# Side-chain changes in a minibinder against an OmpA-like domain

A surface that mixes exposed aromatic and aliphatic side chains with acids and bases poses a chemical problem: a binder has to cover the nonpolar groups without stranding charges away from water. The target here, an OmpA-like domain-containing protein from Flavobacteriaceae, presented such a surface across its helices and loops.

Target sequence, possibly a single domain of the protein: MIQVTQGDDLAKVFKIENIYFDFDKSNIRYDASVQLAKILEVMQEYPKMKIDVRSHTDSRGSDSYNMALSDRRVKSTIKWLIANGVSADRLTGRGYGESQLTNHCSNGVDCSKEEHQANRRSEFIIVSME

Starting 65-residue minibinder: NPFASKAAKERRTKLLEANVESGALPLYPPNEPPKPDGPDGPPLPERPTTKEARIALIRKLVAAQ

Folding the sequences together gives this model.
């Protein structure tokens, strides 16, 4: 049984894969669009659902650079969803840069590609179901 | 899995084909190749330039779900 609760990441609840961007880019890749189409399908099934879109980088690069990059990525993601039929009042979000790392891989720490990749993620947090 | 059915995959394919037709999926600047194996996830294996090849890529990606 799939339970949908405020505060959950919609992608994790429905097992939707992470979306990826090309290095230093914010355009929606074709593979990311397949995953975003699944997000769209869920939001159509729950027509009152509102989500907060979040994007995170790894720690390679300056804090300000990564904040701006992740913010552009969220804006591109929201724009894609609106263009495909989600009402703008159902969507909020911003970039988080490297401020919410999932592991110890902060600036200057020697980490593997896999450890850095774990931090490069987008989240689709359920804000309300009403 | 509601995403795996033939009907669900067909709906996603039609949606994404419409995105290619309208230009809503401008993958890459025409004269700027993507960097290989960048630090932000796996590279796409193909960078098609024609509408037909882009649609074929969409169908391949949806089928792999």
């Amino acid at each position: 049984m799939i339970q949908v609760t405020q505060g959950d990441d919609l992608a994790k609840v429905f097992k939707i894969e992470n979306i990826y961007f090309d290095f230093d880019k914010s355009n929606i890749r074709y593979d990311a669009s397949v995953q975003l189409a699944k997000i769209l399908e869920v939001m159509q099934e729950y027509p009152k659902m509102k989500i907060d879109v979040r994007s995170h980088t790894d720690s390679r690069g300056s804090d300000s650079y990564n904040m701006a990059l992740s913010d552009r990525r969220v804006k591109s993601t929201i724009k894609w969803l609106i263009a495909n039929g989600v009402s703008a009042d159902r969507l909020t979000g911003r970039g988080y840069g490297e401020s919410q790392l999932t592991n110890h891989c902060s600036n200057g720490v020697d980490c593997s590609k896999e450890e850095h990749q774990a931090n490069r993620r987008s989240e689709f947090i359920i804000v309300s179901m009403e | 899995n509601p995403f795996a059915s033939k009907a669900a995959k067909e709906r996603r394919t039609k949606l994404l084909e419409a995105n290619v037709e309208s230009g809503a999926l401008p993958l890459y600047p025409p004269n700027e190749p993507p960097k290989p194996d960048g630090p932000d996830g796996p590279p796409l294996p193909e960078r098609p330039t024609t509408k037909e090849a882009r649609i074929a890529l969409i169908r391949k990606l949806v089928a792999a779900q």

The binder met the target through two helices, the long loop between them and residues near both termini. Every structure and outcome below was computed, and none was measured. Each mutant was compared with the parent sequence, meaning the best design at that point, and its changes were carried forward only where stated.

## F3W+L27I+L61G

The F3W+L27I+L61G mutant underperformed the starting sequence in silico by a wide margin and could not be placed reliably on the target. Binder Phe3 had nestled among target Phe14, Ile16, Lys38, Glu41 and Val42, Leu61 had covered target Tyr30 and Asp31, and Leu27 had been peripheral. Tryptophan may have been too bulky, or glycine may have loosened the second helix, but the effects could not be separated.

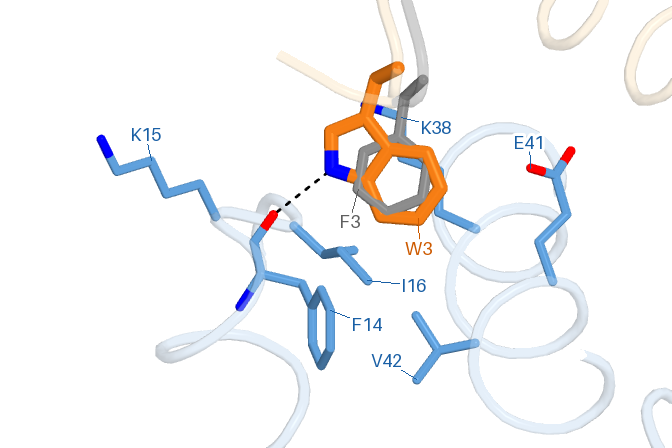
F3W beside target Phe14, Ile16, Lys38, Glu41 and Val42, with the old side chain gray, the new one orange and target residues blue. Throughout, dashed lines are the polar contacts of just the one model drawn; a bond that most other predictions lack is treated as absent in the text.

## L57K

L57K underperformed the parent sequence. Leu57, in the binder's second helix, had rested against target Tyr30, whereas lysine only grazed it, and binder Asp40 lost its salt bridge to target Arg120. A flexible, charged side chain probably made a poorer cover for the ring.

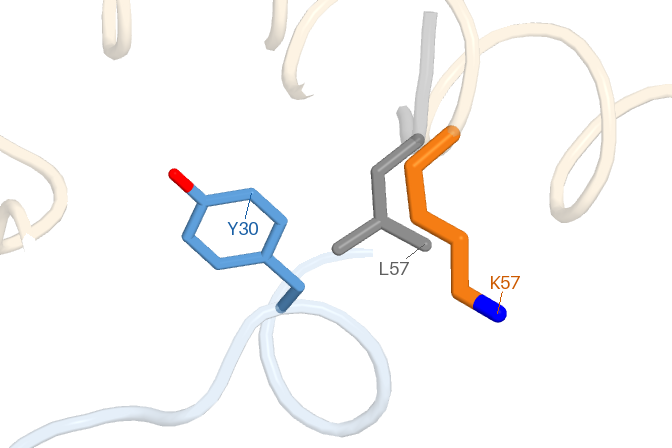
L57K beside target Tyr30.

## N19I

N19I also underperformed in silico. From the binder's first helix, Asn19 had hydrogen-bonded to target Trp80 and Asn84; isoleucine touched both but had no polar group to offer. Binder Leu15 and Leu16 also parted from target Leu40 and Trp80, respectively. Nonpolar contact apparently could not replace the amide's bonds.

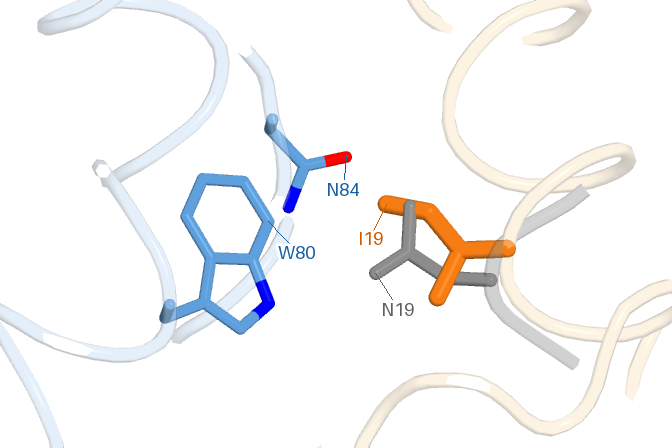
N19I with target Trp80 and Asn84.

## Y28F

Y28F performed on a par with the parent sequence. Tyr28, in the binder's long loop, had only brushed target Asp22, Asn27 and Arg29, while phenylalanine settled against target Tyr30. The hydroxyl seemed dispensable, and the new aromatic contact brought no net benefit.

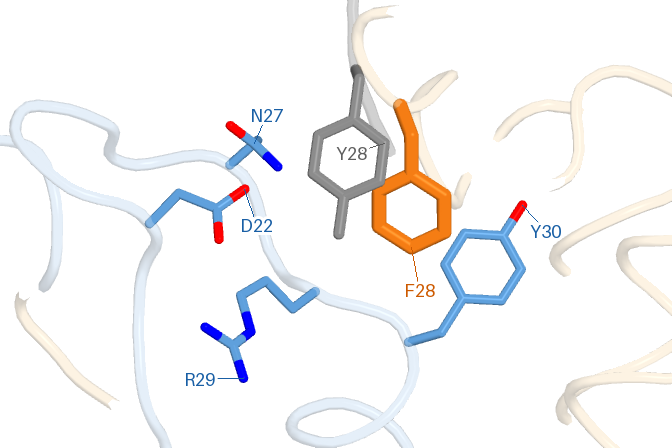
Y28F among target Asp22, Asn27, Arg29 and Tyr30.

## R12N

R12N left predicted performance essentially unchanged. Arg12, in the binder's first helix, had lain along target Ala37, Lys38 and Glu41, pairing with the glutamate's charge. Asparagine scarcely reached them, but binder Arg11 took over the salt bridge, which may have offset the loss.

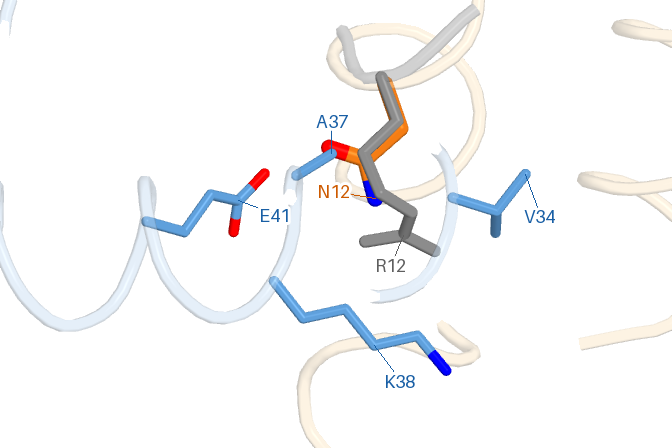
R12N facing target Val34, Ala37, Lys38 and Glu41.

## R12I

R12I outperformed the parent sequence in silico and was carried forward. Isoleucine gave up arginine's salt bridge but stayed against target Ala37. As in the asparagine mutant, binder Arg11 paired with target Glu41 and binder Leu15 reached Ala37. The advantage therefore plausibly came from isoleucine itself, a compact nonpolar partner for alanine's methyl group.

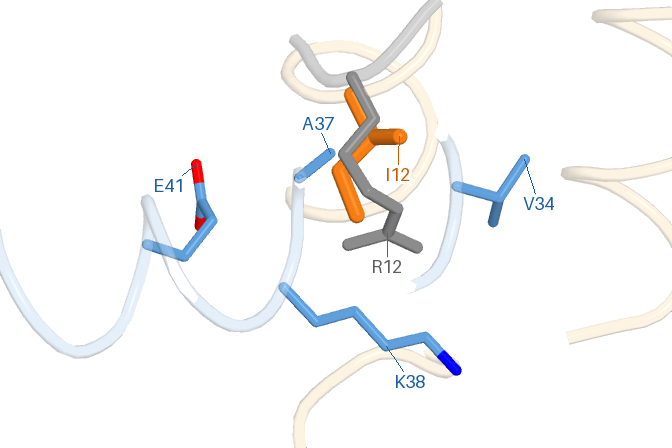
R12I facing target Val34, Ala37, Lys38 and Glu41.

## L61K

Against the new parent sequence, L61K underperformed. Binder Leu61 had spanned target Tyr30, Asp31 and Val34, of which lysine kept only Tyr30, and binder Leu25 slipped off that ring. Despite the nearby acid, this patch appeared to prefer a branched hydrocarbon to a positive charge.

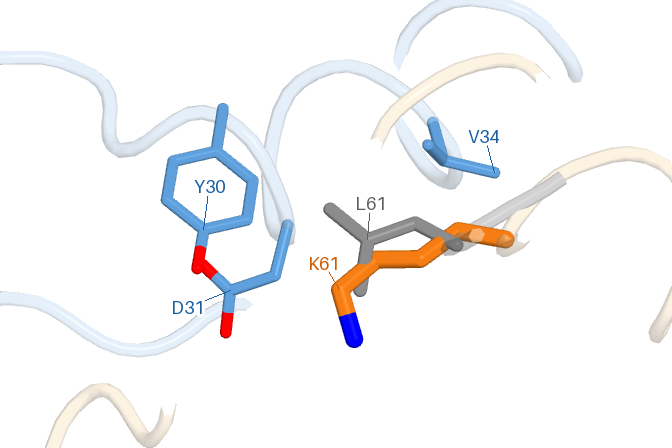
L61K with target Tyr30, Asp31 and Val34.

## R11Y+N19E+L25F

Together, R11Y+N19E+L25F underperformed severely in silico. Binder Tyr11 replaced the salt bridge to target Glu41 with simple contact and a hydrogen bond to target Gln44. Binder Glu19 lost the hydrogen bonds to target Trp80 and Asn84, while loop residue 25 left target Tyr30 for Lys79, Trp80 and Ala83. This suggested a shifted binding mode, attributable to no single change.

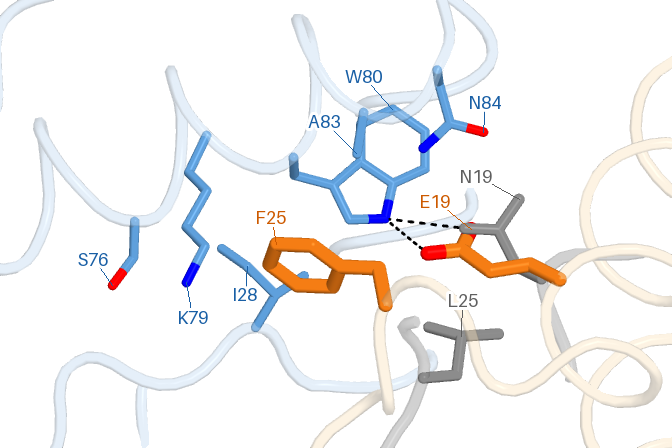
L25F and N19E near target Lys79, Trp80, Ala83 and Asn84, with the old binder superimposed on the new pose.

## A8V+K35E+D37M

The A8V+K35E+D37M mutant outperformed the parent sequence and replaced it. In the binder's first helix, Val8 reached target Glu41, where alanine had made no lasting contact. In the loop, Met37 gave up a salt bridge to target Lys113 without finding a steady partner, and the previously free position 35 now set a glutamate against target Asp22, an ordinarily repulsive pairing. Valine's added packing may have helped, but no change was isolated, and the loop contacts did not explain the gain.

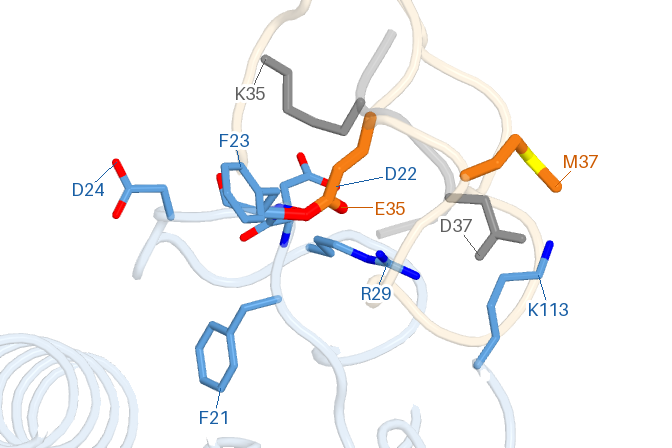
K35E and D37M with target Asp22, Phe23, Asp24 and Lys113.

## L57V

With L57V, the design underperformed in silico. Binder residue 57 still touched target Tyr30, so the contacts offered little explanation, although binder Pro45 left target Arg29. Valine is shorter and less suited to helices than leucine, and either property could have mattered.

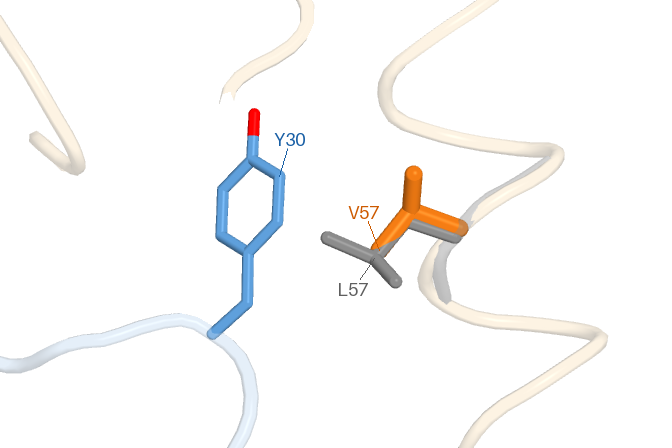
L57V beside target Tyr30.

## L16K

L16K greatly underperformed the parent sequence, yielding no dependable model of the complex. Leu16, in the binder's first helix, had fitted against target Ser33, Val34 and Trp80. Burying an ammonium group on this largely nonpolar patch was probably too costly.

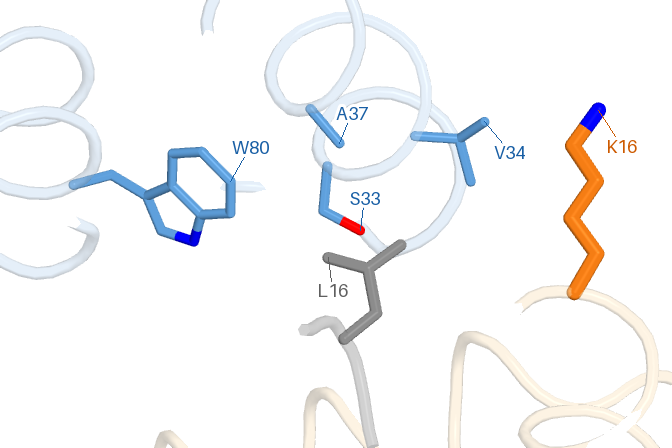
L16K superimposed on the earlier design's pose, with target Ser33, Val34, Ala37 and Trp80.

## L16T+E32R+E35R

L16T+E32R+E35R likewise underperformed by a large margin. Binder Thr16 retained target Ser33 and Val34 but fell short of Trp80, which also lost its hydrogen bond from binder Asn19. In the loop, position 32 remained unengaged, and Arg35 left target Asp22 despite their opposite charges. The losses at Trp80 were a plausible cause, though the arginines could have contributed.

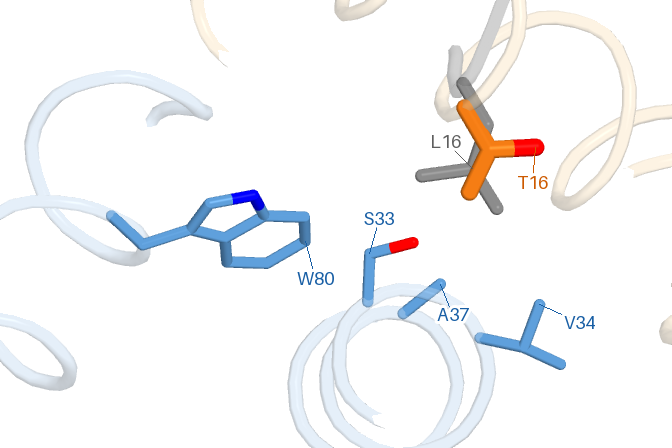
L16T with target Ser33, Val34, Ala37 and Trp80.

## L16V

On its own, L16V underperformed heavily in silico. Like threonine, valine kept target Ser33 and Val34 and lost Trp80; binder Pro26 also lost its packing and backbone hydrogen bond with target Tyr30. Nonpolar character alone seemed insufficient, pointing to a need for leucine's reach and shape.

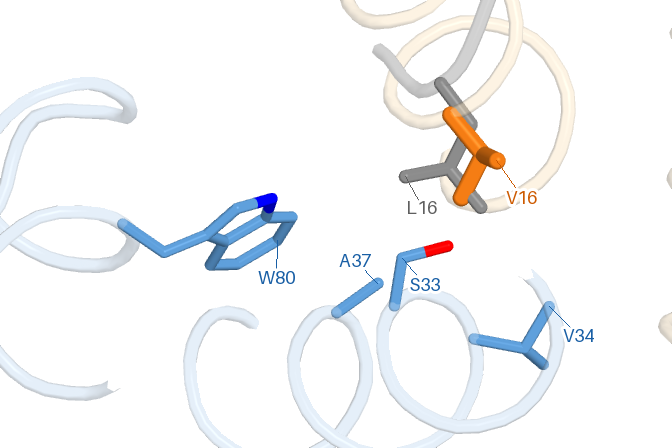
L16V with target Ser33, Val34, Ala37 and Trp80.

## N19E+E32K+Q65R

The combination N19E+E32K+Q65R markedly underperformed the parent sequence. The binder's terminal Gln65 had touched target Val34 and Lys38 and hydrogen-bonded to Gln35 and Lys38. Arginine, perhaps repelled by that lysine, abandoned them and merely skimmed target Glu17. Binder Glu19 kept the hydrogen bond to target Asn84 but lost that to Trp80, while position 32 stayed free. Losing either amide could have been responsible.

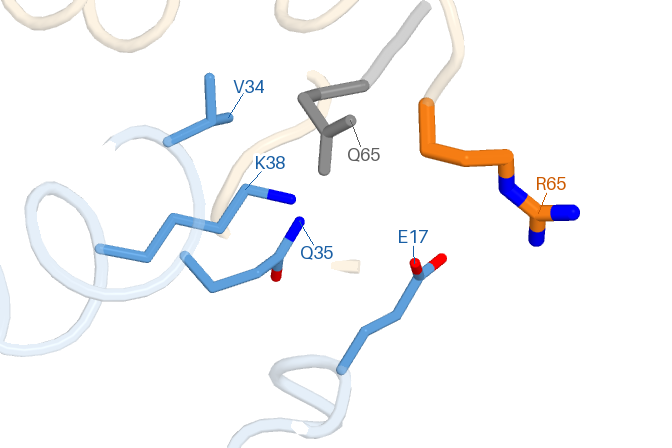
Q65R with target Glu17, Val34, Gln35 and Lys38.

## L15I+E35D+R47Y

L15I+E35D+R47Y roughly matched the parent sequence in silico. Binder residue 15 moved from target Asn84 to Leu40, and residue 35 from target Asp22 to Phe23. In the binder's loop, Tyr47 exchanged arginine's salt bridge with Asp22 for a hydrogen bond and packing. Relief of charge repulsion may have balanced the lost ion pair.

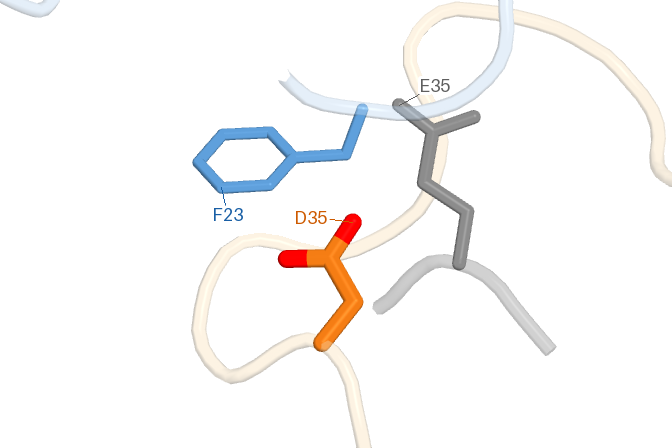
E35D beside target Phe23, with the old binder superimposed on the new pose.

## R54G

R54G outperformed in silico, and this mutant became the parent sequence. Arg54, in the binder's second helix, had lain against target Tyr30 and hydrogen-bonded to it; glycine hardly met the ring. Elsewhere, binder Val20 gained contact with Tyr30, Leu16 reached target Ala37, and Asp40 formed a salt bridge with target Arg73. Although glycine usually destabilizes helices, removing the long side chain may have let the binder seat better.

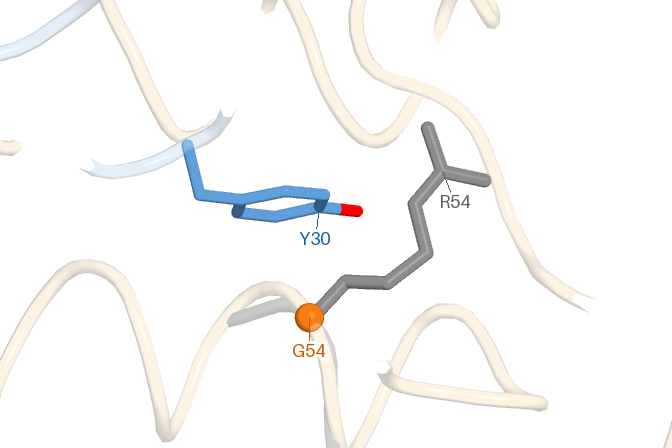
R54G beside target Tyr30.

## L16A

L16A underperformed the updated parent sequence. Where binder Leu16 had covered target Ser33, Val34, Ala37 and Trp80, alanine made only faint contact with Ser33, and binder Asn19 lost its hydrogen bond to Trp80. A methyl group presumably left the patch underfilled.

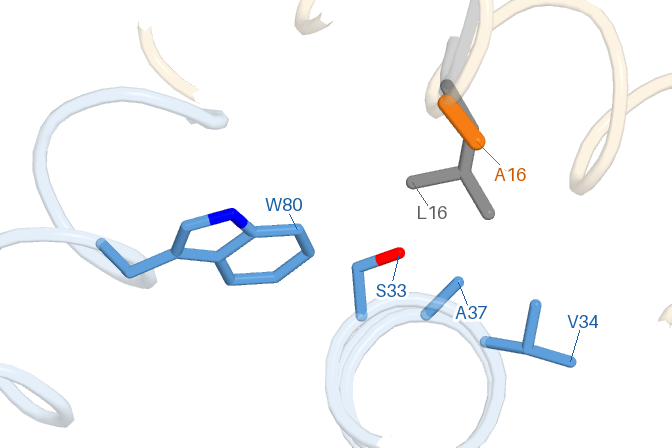
L16A with target Ser33, Val34, Ala37 and Trp80.

## N19Q

N19Q made no appreciable difference in silico. Glutamine preserved asparagine's hydrogen bonds to target Trp80 and Asn84, as isoleucine and glutamate had not fully done, suggesting that the amide mattered more than its length. Binder Leu16 lost contact with target Ala37 and Trp80 without evident penalty, so touching Trp80 was probably only part of that leucine's role.

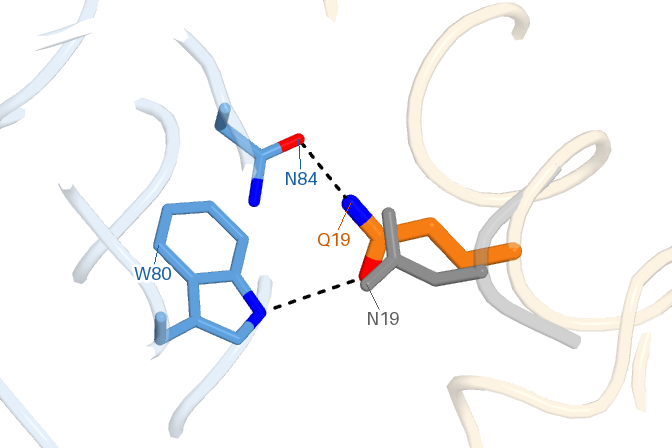
N19Q with target Trp80 and Asn84.

## G41D

The G41D mutant came out level with the parent sequence. Gly41, in the binder's loop, had made only glancing contacts. Aspartate lay against target Tyr20 and Arg120, hydrogen-bonded to Gln117 and formed a salt bridge with Arg120. The cost of stripping water from a carboxylate, or of losing glycine's backbone freedom, may have cancelled these gains.

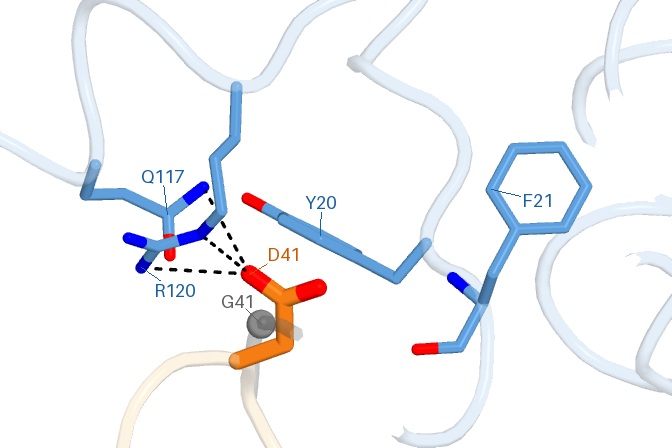
G41D among target Tyr20, Phe21, Gln117 and Arg120.

## The final design: A8V+R12I+K35E+D37M+R54G

The best design overall carried A8V+R12I+K35E+D37M+R54G. It far outperformed the starting sequence in silico, and its interface was predicted with confidence.

Final sequence: NPFASKAVKERITKLLEANVESGALPLYPPNEPPEPMGPDGPPLPERPTTKEAGIALIRKLVAAQ

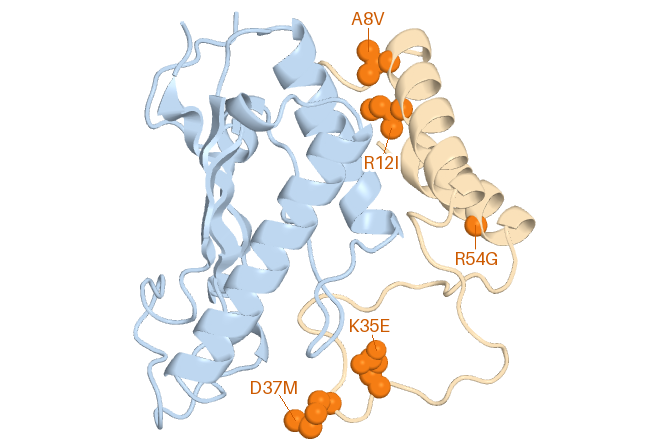
The whole final complex, with the target pale blue, the binder pale orange and side chains that differ from the start as orange spheres.

## What the predictions favored

The predictions favored nonpolar cover for the target helix bearing Tyr30, Val34 and Ala37. Binder Leu16, Leu57 and Leu61 were each preferred to every replacement tried, and isoleucine suited position 12 better than arginine or asparagine. Binder Val20, Leu25, Ile58 and Val62 completed this cover, while Phe3 occupied the patch around target Phe14 and Ile16. At binder position 54, glycine was preferred to arginine.

Around this core, the favored polar partners were neutral amides: asparagine or glutamine at binder position 19 for target Trp80 and Asn84 and, less certainly, Gln65 for target Gln35 and Lys38. Binder Arg11, Asp40 and Arg47 supplied modelled salt bridges to target Glu41, Arg73 and Asp22, respectively, although adding one from position 41 brought no gain. Binder Val8, Glu35 and Met37 were supported only as a group.

The changes to avoid, according to the predictions, were lysine or a shorter side chain in place of the binder's core leucines, above all Leu16, and loss of the amide at position 19.